User: The target is a G-D-S-L family lipolytic protein from Actinomycetes, possibly just one domain of it.

Target sequence: MGAPHLGGEKHPGGRCSSRSAPRWSPTHASHASQPYQRRRDCSSIAHDYAENMPAVARRQSDLRVCFFGDSFTVGVGDPSGVGWVGRVAAAARAHGHDLTAYNLGVRRDTSLDLSSRWLGEARGRLKDGDLFAVVFAFGINDVDVQLGLRRVPRDRSLSLLADMLAGARAVRWPALVIGPPSVLDRETSERAADLAAGMEQVCTSRGVPFVDVTAKLGADPIWRQEVAAGDAFHPSTRGYAQLATLIAPPILQWLTELLRGRRNVMCPGD

Starting nanobody, numbered sequentially along the chain: DVQLVESGGGLVQPGGSLRLSCAASESIIRDNNMAWYRQGPGEQRELVAVIDPKGKTGYADSVKGRFTISRDNAKNMVYLLMSNLRPEDTAVYYCNRLDRGPWGQGTQVTVSS

Advisor: However plausible they seem, all structures and binding effects here are computed, not measured.

User: For the first trial, is binding gained or reduced with G58Q/D99I?

Advisor: Sharply reduced, in the prediction. The binder's G58, in CDR2, grazes target L147 and L149, while D99, in CDR3, forms salt bridges with target R108 and R151. The variant has no reliable pose, so neither replacement can be singled out. The starting sequence remains the working design.

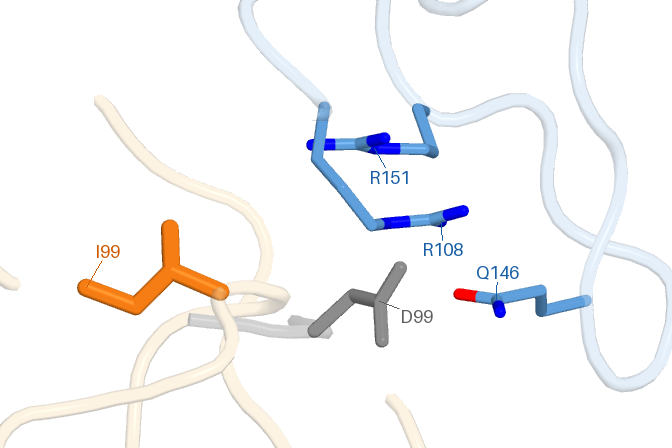
D99I is overlaid on the earlier pose near target R108, Q146 and R151, with the old side chain gray, the new one orange and target residues blue. Here and below, any dashes link polar atoms that lie close in one sampled model; some don't hold up in repeat predictions, and the text doesn't count them.

User: Verdict on D52I?

Advisor: Predicted to be strongly detrimental, so it is dropped. D52, in CDR2, only brushes target L149, and with isoleucine there the complex cannot be placed with confidence. So light a contact does not explain the loss; perhaps the aspartate supports the loop's shape.

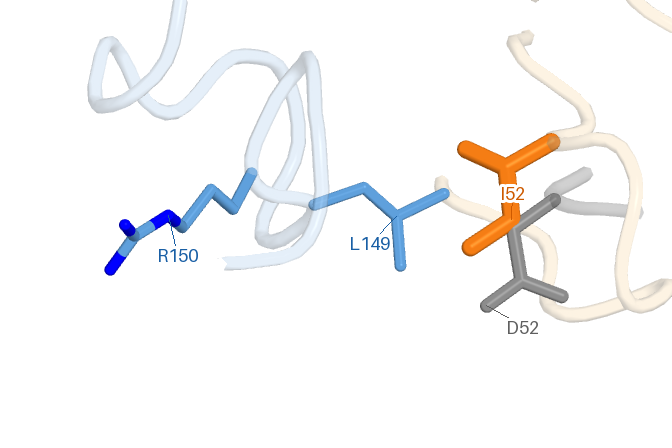
D52I is shown with target L149 and R150.

User: Does the G58M/D99N variant enhance binding to the target?

Advisor: No, it greatly reduces predicted binding and is discarded. Again no dependable pose emerges. Asparagine cannot keep D99's salt bridges, and methionine may crowd the space by target L147 and L149, but their effects cannot be separated.

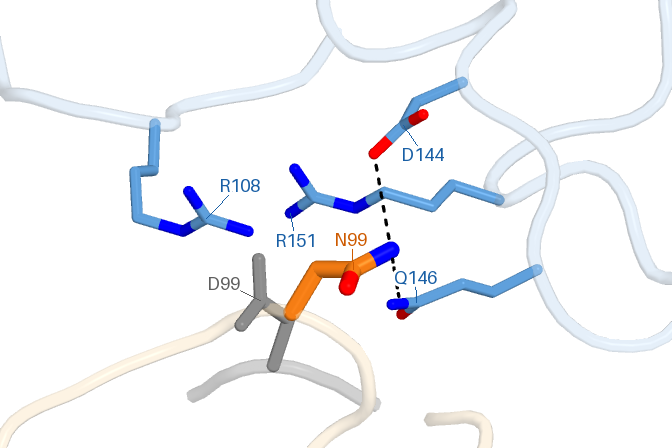
D99N is shown with target R108, D144, Q146 and R151.

User: Suppose someone swapped in D31Y. Would that be an upgrade?

Advisor: No, a large predicted downgrade, and it is not kept. In CDR1, D31 forms a salt bridge with target R156, whereas tyrosine just grazes target P153. Despite some new packing, the binder's D99 and R100 lose salt bridges to target R108 and D113. The bulky ring may shift the whole fit.

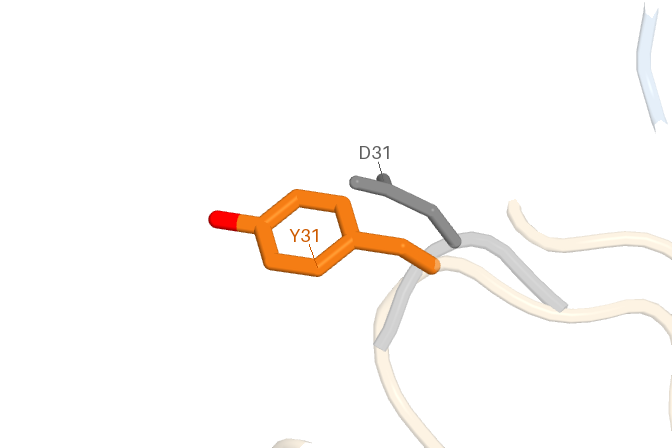
D31Y is shown with the old binder laid onto the new pose and no target residue close enough to draw.

User: If L98I were made, would you call the result a stronger or weaker binder?

Advisor: Neither; predicted binding is comparable, and the working design stays. Both side chains pack against target Q146 from CDR3. The binder's D99 gains a hydrogen bond to Q146 while its N33 loses one to the backbone of target R151, possibly an even trade.

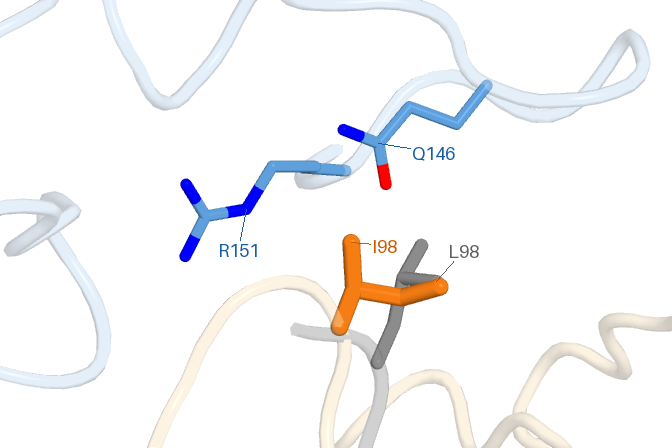
L98I is shown with target Q146 and R151.

User: Is L98Q tolerated without loss of affinity?

Advisor: Yes, and predicted affinity even improves. Glutamine keeps leucine's packing on target Q146 and also reaches target R151, although the binder's N33 loses its bond to that arginine's backbone. A neutral amide probably suits these polar neighbours better than a hydrocarbon. L98Q enters the working design.

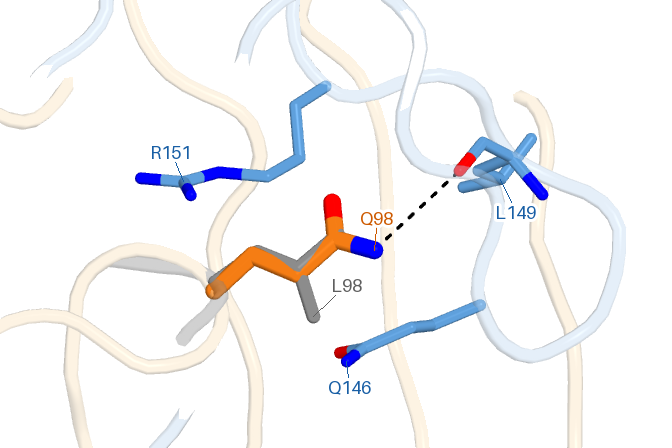
L98Q is shown with target Q146, L149 and R151, the old binder laid onto the new pose.

User: Is binding gained or reduced with D99S/R100N?

Advisor: Gained, as modelled, and both are carried forward. Before, D99 pairs with target R108, and R100 pairs with target D109 and D113 but sits near the like charge of target R151. Afterwards, S99 makes only light contact, while N100 hydrogen-bonds to target D109, D113 and the backbone of R107 and R108. The binder's N32 also bonds to target R156, and its N33 and P53 settle against target P153. Losing the repulsion and adding hydrogen bonds may outweigh the lost salt bridges, though the credit belongs to the pair.

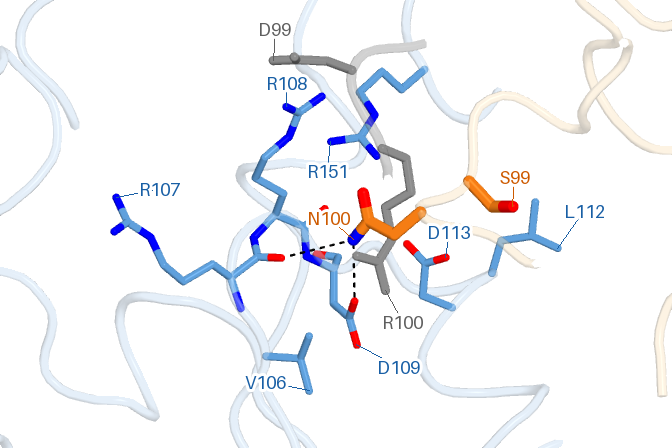
D99S/R100N is shown with target residues including R107, R108, D109, D113 and R151.

User: Verdict on N33E/R97G?

Advisor: Severely detrimental in the prediction, so neither is adopted. In CDR1, N33 hydrogen-bonds to the backbone of target R150 and R151 and packs on P153; glutamate only rests against target L149. In CDR3, R97 packs on target L112, which glycine hardly reaches. The binder's N32 also loses its bond to target R156. Either replacement could be responsible.

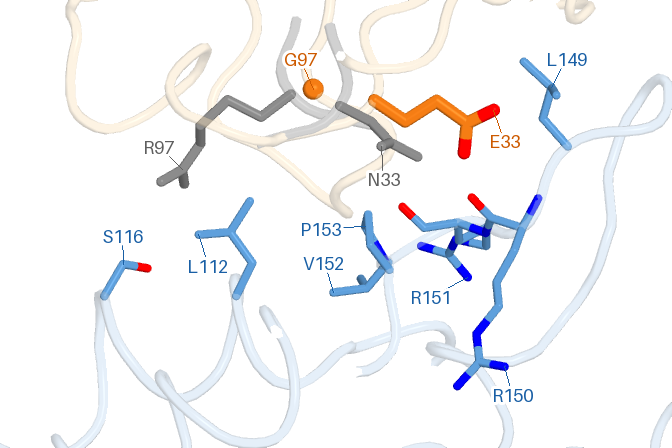
N33E/R97G is shown with target residues including L112, L149, R150, R151 and P153.

User: Does the N100W variant enhance binding?

Advisor: No, computed binding falls steeply, and asparagine stays. Its hydrogen bonds around target R107, R108, D109 and D113 give way to a glancing contact with R108. Tryptophan is probably too large for this polar spot and cannot reproduce an amide's bonding.

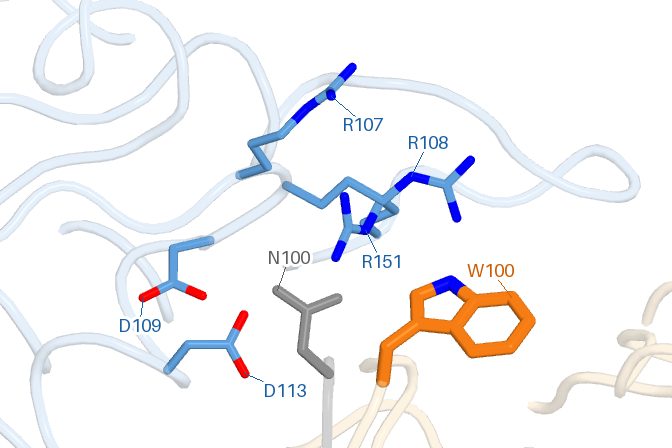
N100W is shown with target R107, R108, D109, D113 and R151.

User: Suppose someone swapped in G101D. Would that be an upgrade?

Advisor: Yes, a predicted upgrade, and it joins the working design. G101, in CDR3, brushes target D113, but aspartate has no persistent target contact, and the binder's N100 even loses its hold on target R108. The contacts do not explain the gain; replacing a flexible glycine might steady the loop.

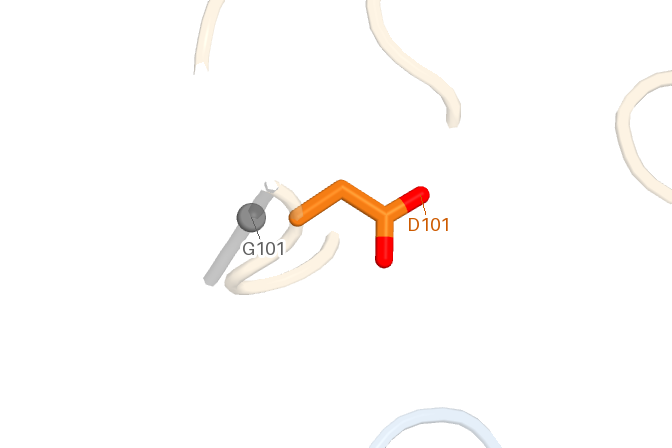
G101D is shown with no target residue close enough to draw.

User: If S99R were made, would the binder be stronger or weaker?

Advisor: Much weaker, by prediction, so serine stays. S99 lightly touches target L112 and D113, while arginine finds no lasting partner. The binder's Q98 loses a backbone hydrogen bond with target R151, and its R97 ends up near the like charge of target R156. A long, positive side chain may unsettle the loop on this arginine-rich surface.

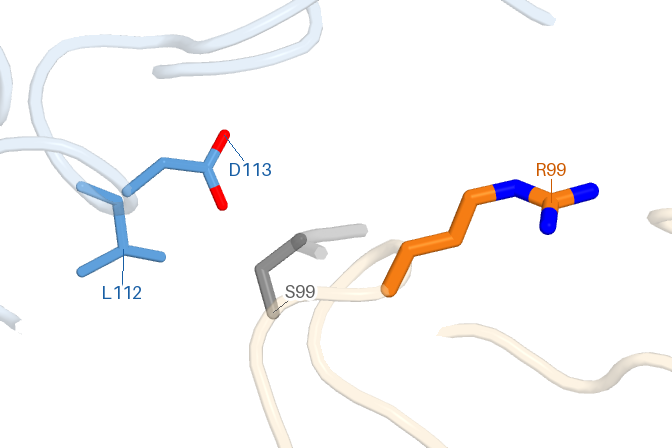
S99R is shown with target L112 and D113.

User: Is D31G tolerated without loss of affinity?

Advisor: Yes, with predicted affinity about unchanged, so the working design keeps D31. Here the aspartate simply packs on target R156, and glycine skims P153 and R156. This suggests that tyrosine's earlier trouble is more about bulk than lost charge, though that trial uses a different CDR3.

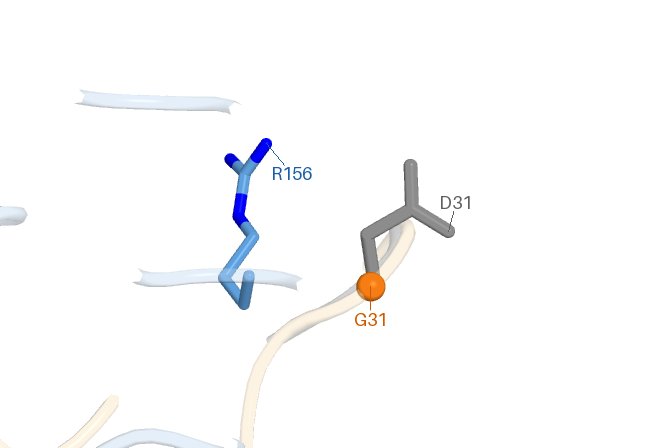
D31G is shown with target R156.

User: Is binding gained or reduced with S99N/N100S?

Advisor: Heavily reduced, as computed, and the pair is set aside. N99 trades serine's light contacts for packing and a backbone hydrogen bond with target R108. S100 bonds to target R151, abandoning asparagine's bonds to D109 and D113. The binder's D31 and R97 gain salt bridges, but its N32 and N33 lose hydrogen bonds. The new pairings apparently do not compensate, and neither replacement is isolated.

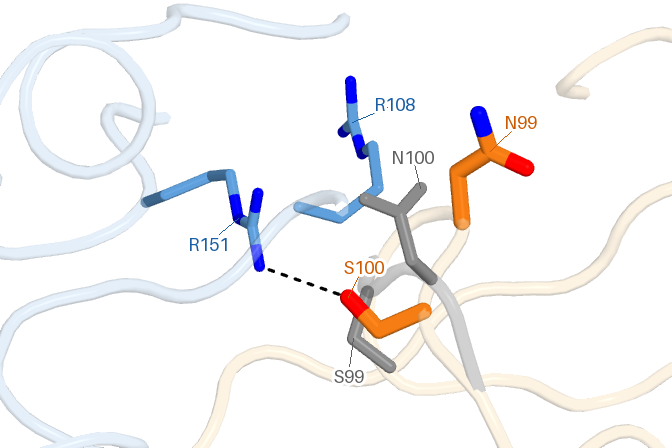
S99N/N100S is shown with target R108 and R151, the old binder laid onto the new pose.

User: Verdict on Q98E?

Advisor: Highly detrimental to predicted binding, so glutamine remains. In the working design, Q98 hydrogen-bonds to target Q146 and makes a backbone bond with R151. Glutamate has just a backbone bond with target R108, and the binder's N32 comes off target L112. As leucine and isoleucine are accommodated here, the charge is the likely problem, despite the nearby arginines.

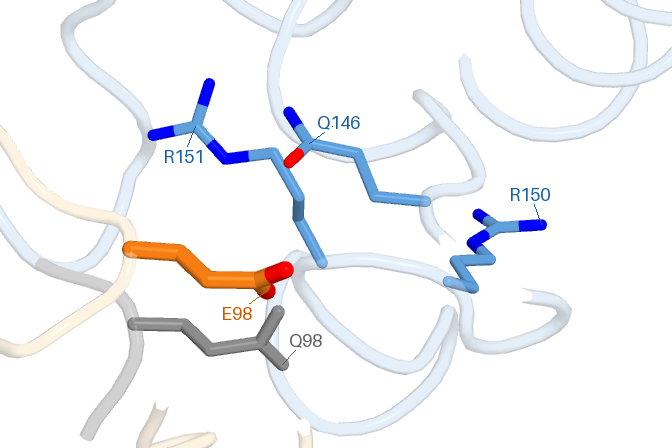
Q98E is shown with target Q146, R150 and R151.

User: Does the S99G variant enhance binding?

Advisor: No, it is expected to reduce binding greatly and is not retained. Serine's faint contacts with target L112 and D113 become an equally faint one with R108. In CDR1, the binder's N32 loses target L112, and its N33 loses P153 and the R151 backbone. Glycine may leave CDR3 too flexible to hold the arrangement.

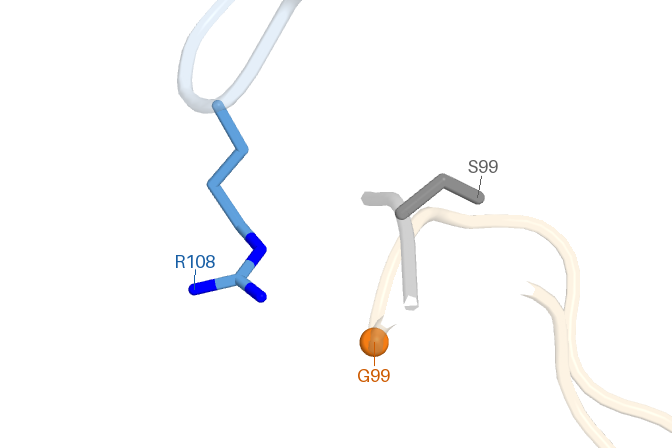
S99G is shown with target R108, the old binder laid onto the new pose.

User: Which design is best overall?

Advisor: The one carrying L98Q/D99S/R100N/G101D, all in CDR3. It has a confidently modelled interface and is predicted to bind far better than the start.

Final sequence: DVQLVESGGGLVQPGGSLRLSCAASESIIRDNNMAWYRQGPGEQRELVAVIDPKGKTGYADSVKGRFTISRDNAKNMVYLLMSNLRPEDTAVYYCNRQSNDPWGQGTQVTVSS

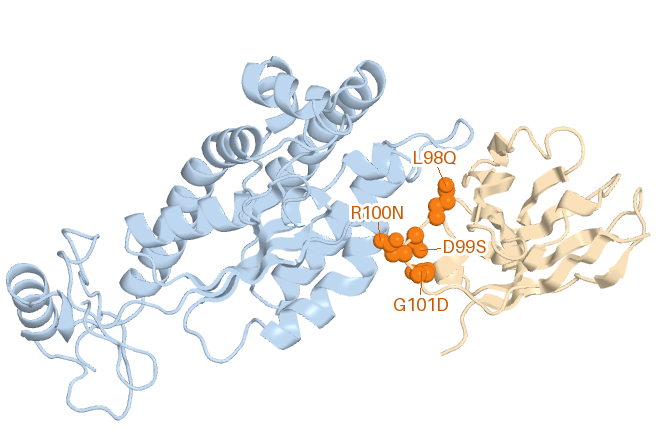
The final complex is shown with the target pale blue, the binder pale orange and side chains that differ from the start as orange spheres.

User: What does this target want from a binder?

Advisor: The predictions favor neutral polar side chains at binder positions 98 to 100: glutamine at 98 for target Q146 and R151, a small serine at 99, and asparagine at 100 for target D109 and D113. Aspartate is preferred to glycine at 101, for reasons the contacts leave open.

The binder's N32 and N33 supply hydrogen bonds to target R156 and the R150 and R151 backbone. Its L47, V50 and K56 cover target L147 and L149, P53 meets target P153, and N32 and R97 lie against target L112, although none of these binder positions is varied alone.

The predictions disfavor tyrosine at binder position 31, isoleucine at 52, glutamate at 98, arginine or glycine at 99, and tryptophan at 100. Though the target's surface is highly charged, well-placed hydrogen bonds and a suitable side-chain size appear to matter more than extra salt bridges.